# Mutating a nanobody against a stress-response A/B barrel protein

The surface this nanobody covers is mostly helical, with small side chains lying among charged and hydrophobic ones. It belongs to a stress-response A/B barrel domain-containing protein from *Chara braunii*.

Target sequence: MLRHVALLEMKDGTPDSAVAGILTELESLKRTLPAEVKLVNYTFGQDAGLVPSGNAHVAVVADFEDEDGYRAYQSNAEHQAIIKNFIIPHLRKLTTSQFIIKA

Starting nanobody: EVQLVESGGGLVQAGGSLRLSCAASGFTVSDYASYWYRQAPGKEREWVAAIALTGSLKYADSVKGRFTISRDNSKNTVYLQMNSLKPEDTAVYYCNVFRVRLGGREDDYWGQGTQVTVSS

Folding the sequences together gives this model.
Amino acid sequence: MLRHVALLEMKDGTPDSAVAGILTELESLKRTLPAEVKLVNYTFGQDAGLVPSGNAHVAVVADFEDEDGYRAYQSNAEHQAIIKNFIIPHLRKLTTSQFIIKA
Amino acid sequence: EVQLVESGGGLVQAGGSLRLSCAASGFTVSDYASYWYRQAPGKEREWVAAIALTGSLKYADSVKGRFTISRDNSKNTVYLQMNSLKPEDTAVYYCNVFRVRLGGREDDYWGQGTQVTVSS
């Protein structure tokens, strides 16, 4: 199983409504992603505010059966549209990692 | 009070058409992602069509080219136009809207459903 982690740091002054919009669109993506993405788990959220500073604002964790599923996710048109229209306008920094999990 | 009310279901011959309506009250429907789901007897509820916050329209493969989701903001109503209906489209159809509010809370509202029956 392949785990993809993405951490989104938003620009200073990004309104809370922009974060809410990102989360709403990620839920829409979760509900509508096609079977070829081989999605096993898809979890995301806003930072819980447990530390005073330095955390990313949104986290996304996506698990795929294999690398082909991950590549289908990365090339998916609706995923790309969310990145372009909801994320990039507010994004200061994106950090990602992909690693193998033993099932 | 928040409410979604589906209408327009019924009995129709295979190859026929129906238009489902989902009238929203107590909130502005265009502030939400909007969805149609269906549940056939003995099966799990499945997604059929969606309108994203962007206005982008999405369809399950089983209904592409036959079903059209739309929204009329002046009537606060979501529609599902169903053409070329097949017996396998027989199900209870549910309207759903979703958004994340400020502070991270979720609004996830469902209608009671409307029966669609397609005879062969």

Residues are numbered sequentially along each chain, not by an antibody scheme. All structures and changes in binding are computed predictions, and none is confirmed by measurement.

Initially, the binder's CDR3 lies along the target from Asp16 to Arg31, while CDR2 meets Thr24, Glu25, Ser28, Thr32, Glu78 and Phe86. CDR1 and the framework add contacts around Arg31 and Thr32. Each mutant is made from, and compared with, the best design so far.

## L102F

Following L102F, the complex shows essentially unchanged predicted binding. Leu102, in CDR3, rests against the target's Asp16 and Ser17, whereas phenylalanine keeps only Asp16. This polar edge of the site seems to offer a larger hydrophobic group little to gain, and leucine stays.

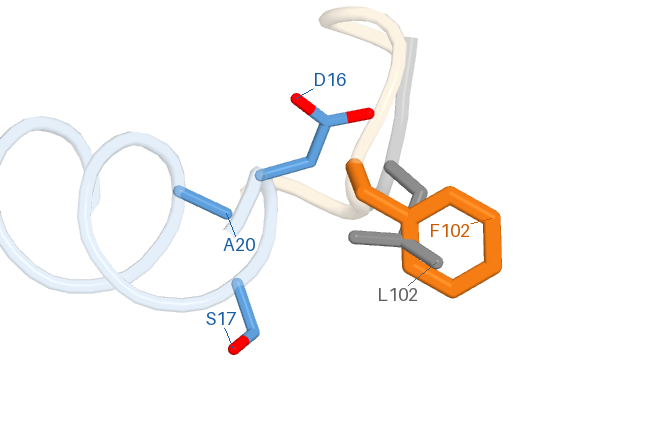
L102F beside target Asp16, Ser17 and Ala20, with the old side chain gray, the new one orange and target residues blue. Dashes in these pictures mark polar contacts in a single prediction; the text goes by what most predictions agree on, which may be fewer bonds.

## F98Y

In the F98Y mutant, predicted recognition of the target is better. Both rings at this CDR3 position lie against the target's Thr24, Glu27 and Arg31, so the contacts do not explain the gain. A hydroxyl may simply suit these polar surroundings. Tyr98 is carried forward.

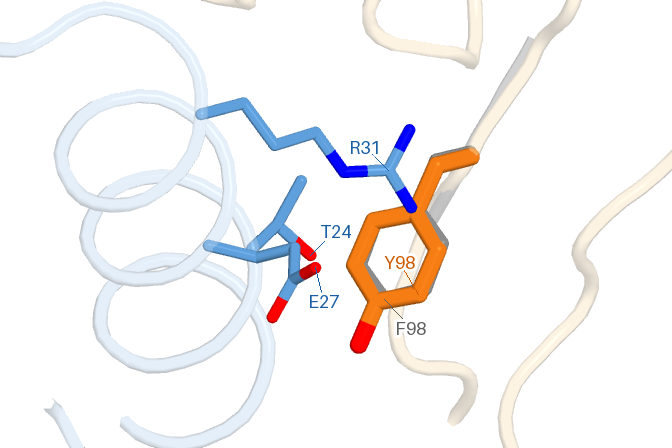
F98Y with target Thr24, Glu27 and Arg31.

## A52F

Under A52F, modelled binding is better. Ala52, in CDR2, only grazes the target's Glu25 and Ser28, but phenylalanine packs against both and reaches Leu29, Thr32 and Glu78. The ring probably fills space that alanine leaves empty.

Target Glu78 also trades a hydrogen bond from binder Ser56 for a salt bridge with Lys58, and binder Tyr37 regains its starting hydrogen bond to target Arg31. Phe52 joins Tyr98 in the best design so far.

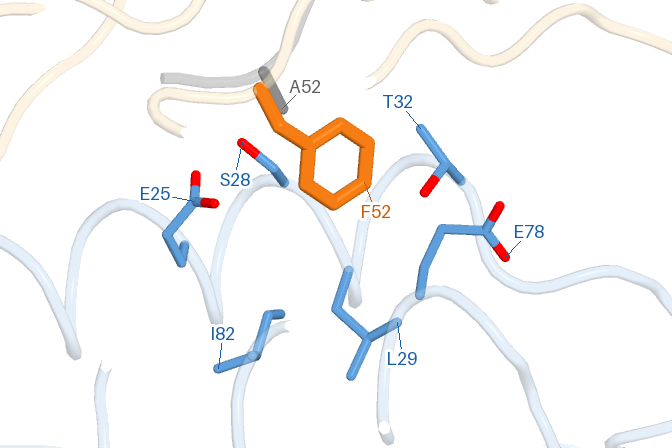
A52F with target Glu25, Ser28, Leu29, Thr32, Glu78 and Ile82.

## F52R/T54A

For F52R/T54A, the prediction is that binding deteriorates. In CDR2, Arg52 forms a salt bridge with target Glu25 but gives up Leu29 and Thr32, while Ala54 touches Phe86 as threonine does. Binder Leu53 loses its packing against Glu25 and Phe86, and Tyr37 its bond to Arg31. The new charge pair apparently cannot repay these losses, although the two mutations cannot be judged separately. Neither is kept.

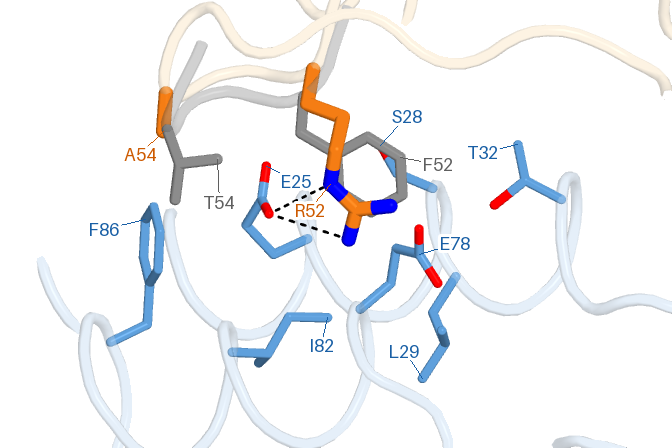
F52R/T54A with target Glu25, Ser28, Leu29, Thr32, Glu78, Ile82 and Phe86.

## F52P/G104R

With F52P/G104R in place, the target is predicted to be engaged less well than by the best design so far. Pro52 retains only target Ser28, and the salt bridge from binder Lys58 to Glu78 disappears. In CDR3, where Gly104 merely brushes target Gln46, arginine hydrogen-bonds to the backbone of Asp47 and Ala48 and packs against Ala48. Binder Thr54 also gains a backbone hydrogen bond to Glu25. These additions may be worth less than the lost ring, and the pair is dropped.

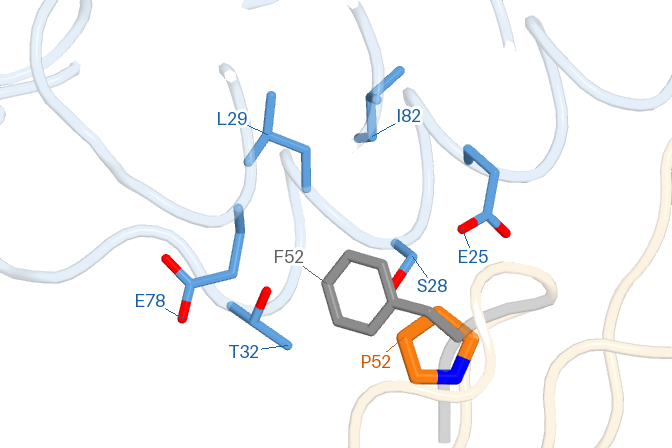
F52P with target Glu25, Ser28, Leu29, Thr32, Glu78 and Ile82.

## F52M/R99N

The F52M/R99N mutant is predicted to be a far weaker binder than the best design so far. Met52 keeps target Ser28 and Glu78 but loses Glu25, Leu29 and Thr32. In CDR3, Asn99 packs against Thr24, which arginine hardly reaches, and binder Thr54 again gains a backbone bond to Glu25. A flexible chain may be a poor substitute for a flat ring, though the change at 99 could share the blame. Both are discarded.

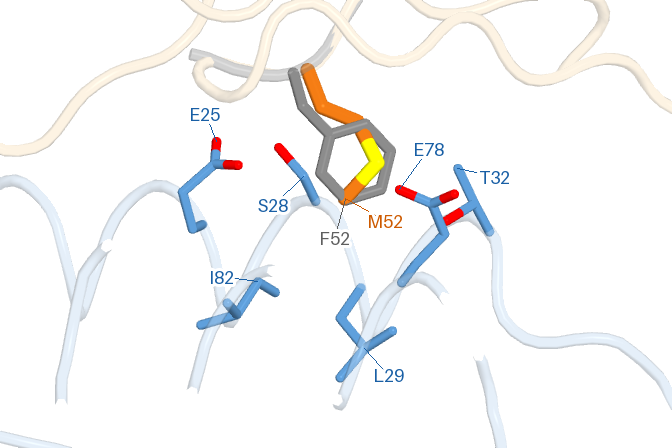
F52M with target Glu25, Ser28, Leu29, Thr32, Glu78 and Ile82.

## A33Y

Following A33Y, the complex shows severely impaired predicted binding. Ala33, in CDR1, makes only glancing contact with the target's Thr24 and Ser28, and the mutant cannot be placed reliably on the target. Tyrosine may be too large here, since light contact need not mean spare room. Alanine stays.

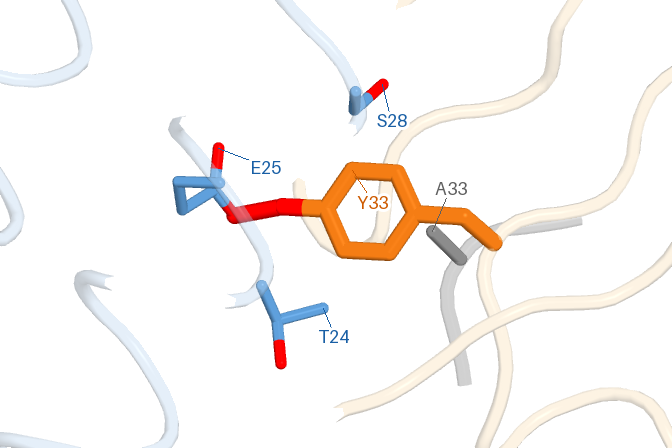
A33Y with target Thr24, Glu25 and Ser28.

## Y98L

In the Y98L mutant, computed recognition is poorer. Leucine keeps target Glu27 but loses Thr24 and Arg31. Other CDR3 contacts shift, with Val100 moving from target Ala20 to Thr24, and Leu102 from Ser17 to Val19 and Ala20. A six-membered ring seems to span this part of the helix better than a branched aliphatic chain, so Tyr98 remains.

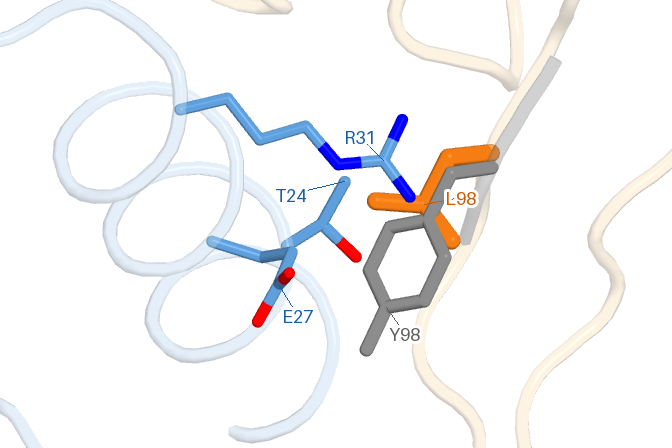
Y98L with target Thr24, Glu27 and Arg31.

## L53Y

Under L53Y, binding is predicted to be worse. Leu53, in CDR2, packs against the target's Thr24, Glu25 and Phe86 and makes a backbone hydrogen bond to Glu25. Tyrosine preserves all of this and adds Gly21, while binder Thr54 gains a hydrogen bond to Glu25. The contacts therefore do not account for the loss. Leucine is retained.

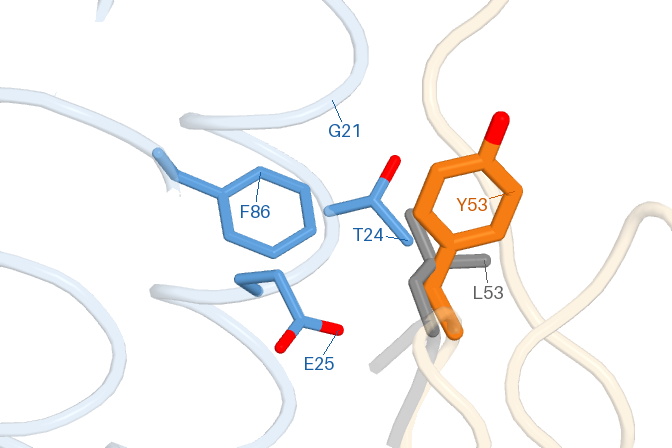
L53Y with target Gly21, Thr24, Glu25 and Phe86.

## F52N/V100I

For F52N/V100I, modelled binding deteriorates sharply. Asn52 touches target Glu25 and hydrogen-bonds to Glu78, but leaves Ser28, Leu29 and Thr32, and binder Lys58 loses its salt bridge. In CDR3, Ile100 reproduces valine's packing against Ala20 and Leu23 and its backbone bond to Thr24. This points toward position 52 as the cause, without isolating it. Neither mutation is adopted.

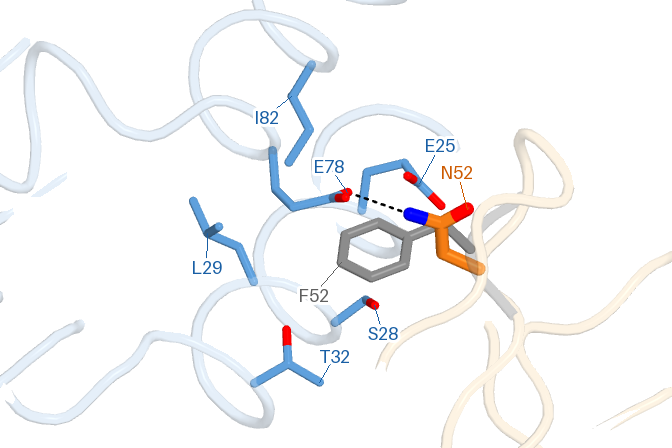
F52N with target Glu25, Ser28, Leu29, Thr32, Glu78 and Ile82.

## L53S/V100Y

With L53S/V100Y in place, predicted engagement of the target is far worse. Ser53 adds a hydrogen bond to target Glu25 but surrenders leucine's packing, including that against Phe86. Tyr100 keeps valine's contacts and reaches Gln46, to which binder Gly103 now makes a backbone bond. Binder Tyr37 loses its bond to Arg31, and Leu102 leaves Ser17. Lost hydrophobic packing is a plausible cause, though the bulk of Tyr100 may also matter. The pair is rejected.

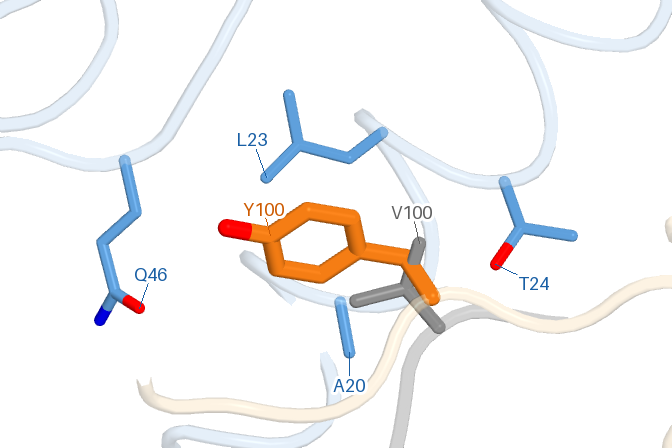
V100Y with target Ala20, Leu23, Thr24 and Gln46.

## Y35R/Y98W

The Y35R/Y98W mutant is expected to bind far more weakly, and its position on the target is uncertain. Tyr35, in CDR1, hydrogen-bonds to target Ser28 and, like Tyr98, lies against Arg31. Arginine at 35 could repel Arg31, and tryptophan at 98 could crowd the helix, but neither explanation can be checked here. Both tyrosines stay.

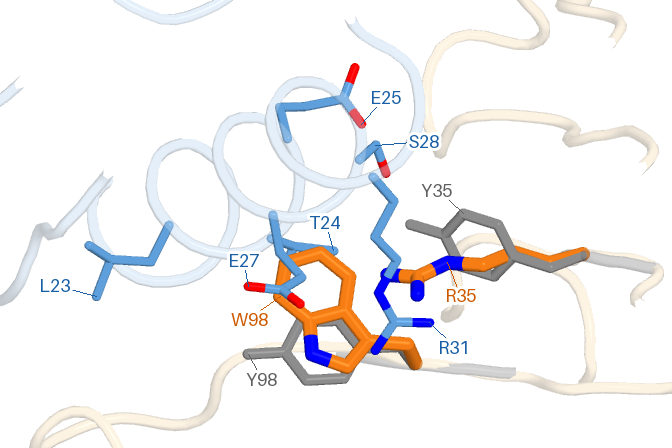
Y35R/Y98W laid onto the earlier design's pose, with target Leu23, Thr24, Glu25, Glu27, Ser28 and Arg31.

## L53A/L102H

Following L53A/L102H, the complex shows greatly impaired predicted binding, with no dependable binding geometry. Alanine is probably too short to reproduce Leu53's packing against target Thr24, Glu25 and Phe86, while histidine puts a polar ring where Leu102 meets Asp16 and Ser17. The tolerance of phenylalanine at 102 casts suspicion on position 53, but histidine is not tested alone. Both leucines are kept.

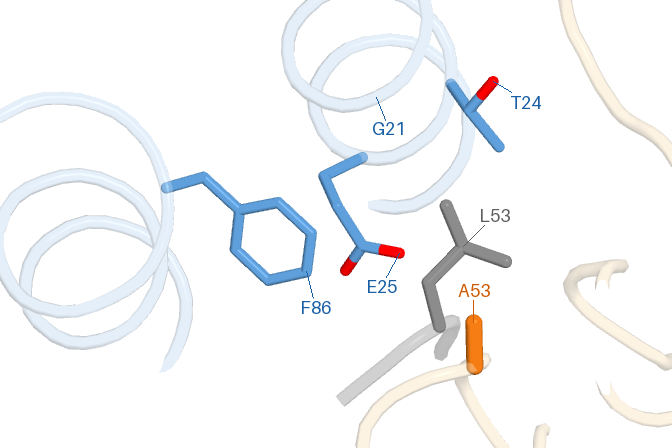
L53A with target Gly21, Thr24, Glu25 and Phe86.

## T54S/R99Y

In the T54S/R99Y mutant, recognition is predicted to be better. Ser54 keeps threonine's contact with target Phe86 and adds backbone and side-chain hydrogen bonds to Glu25. Tyr99 lies against Ala20 and Thr24, where arginine makes almost no contact.

Their neighbors adjust. Binder Leu53 reaches Gly21, Leu102 exchanges Ser17 for Val19 and Ala20, Tyr98 leaves Thr24, and Val100 leaves Ala20. Serine's hydroxyl suits a carboxylate, and a ring can cover small helical side chains, so either mutation or both may contribute. Both are carried forward.

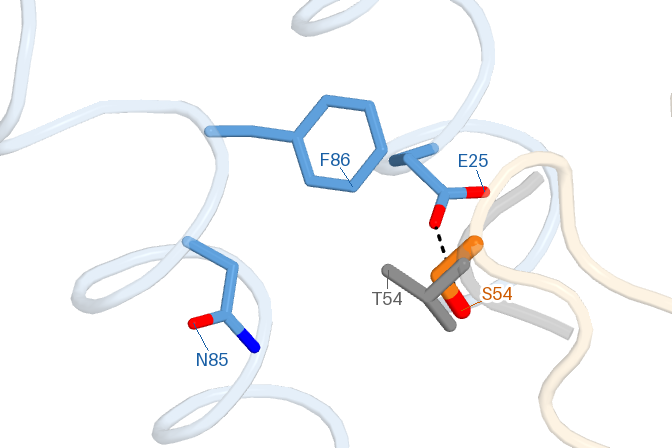
T54S with target Glu25, Asn85 and Phe86.

## N96Q

Under N96Q, computed binding is worse. Both amides at this CDR3 position hydrogen-bond to target Arg31, so the contacts leave the difference unexplained. Glutamine's extra methylene may make the same bond harder to accommodate. Asn96 stays.

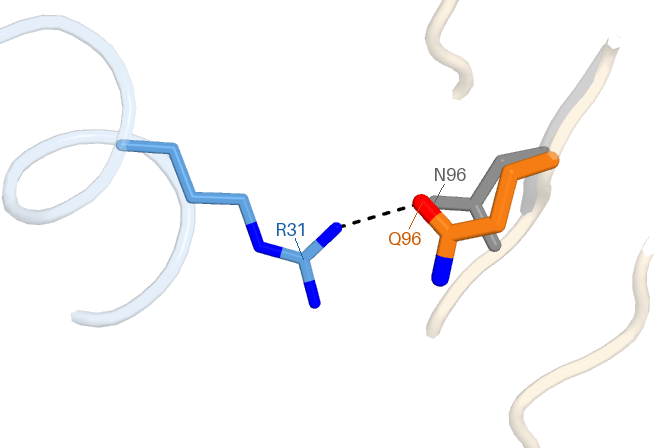
N96Q with target Arg31.

## F52Y/N96P

For F52Y/N96P, predicted binding deteriorates greatly, and no trustworthy model of the complex emerges. Tyrosine adds a hydroxyl to a ring already surrounded by target residues, including Leu29 and Thr32. Proline cannot make Asn96's side-chain bond to Arg31 and may distort the base of CDR3. Either could be responsible, and neither is kept.

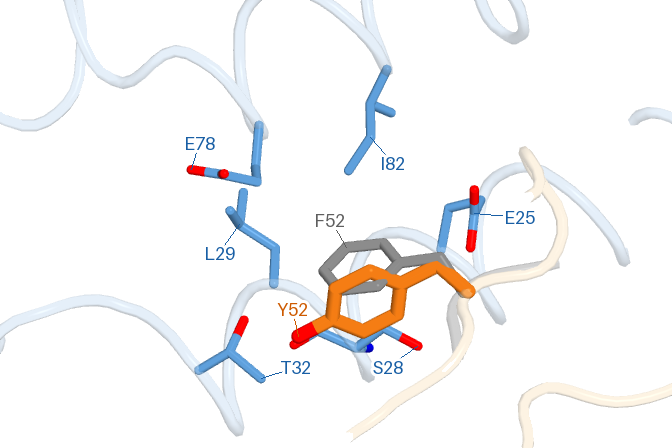
F52Y laid onto the earlier design's pose, with target Glu25, Ser28, Leu29, Thr32, Glu78 and Ile82.

## The final design

The best design overall is A52F/T54S/F98Y/R99Y, which is predicted to bind far better than the starting nanobody and has a confidently modelled interface.

Final sequence: EVQLVESGGGLVQAGGSLRLSCAASGFTVSDYASYWYRQAPGKEREWVAAIFLSGSLKYADSVKGRFTISRDNSKNTVYLQMNSLKPEDTAVYYCNVYYVRLGGREDDYWGQGTQVTVSS

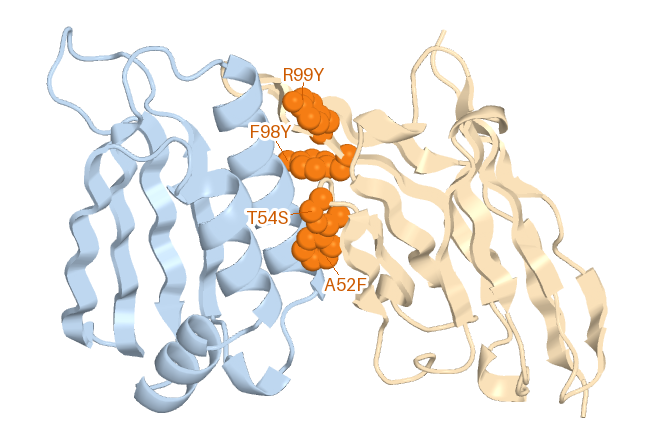
The final complex, with the target pale blue, the binder pale orange and side chains that differ from the start as orange spheres.

## What this target wants from a binder

In CDR2, the predictions favor phenylalanine at 52, covering target Glu25, Ser28, Leu29, Thr32 and Glu78. Every replacement fares worse, though each comes with a second mutation. Beside it, they favor leucine at 53 against Phe86, with Lys58 pairing with Glu78.

In CDR3, tyrosine at 98 is preferred to phenylalanine or leucine against target Glu27 and Arg31, and asparagine at 96 is preferred to glutamine. Binder Tyr35 and Tyr37 complete the surroundings of Arg31, and Trp47 rests on Thr32. Ser54, bonding to Glu25, and Tyr99, covering Ala20 and Thr24, are favored as a pair. Val100 holds Leu23 and Thr24, while position 102 accepts leucine or phenylalanine.

The predictions argue against tyrosine at 33 or 53, and against trading the packing at 52 and 53 for new hydrogen bonds or salt bridges. On this surface, they favor side chains that fit the available space, and extra contacts alone do not ensure better modelled binding.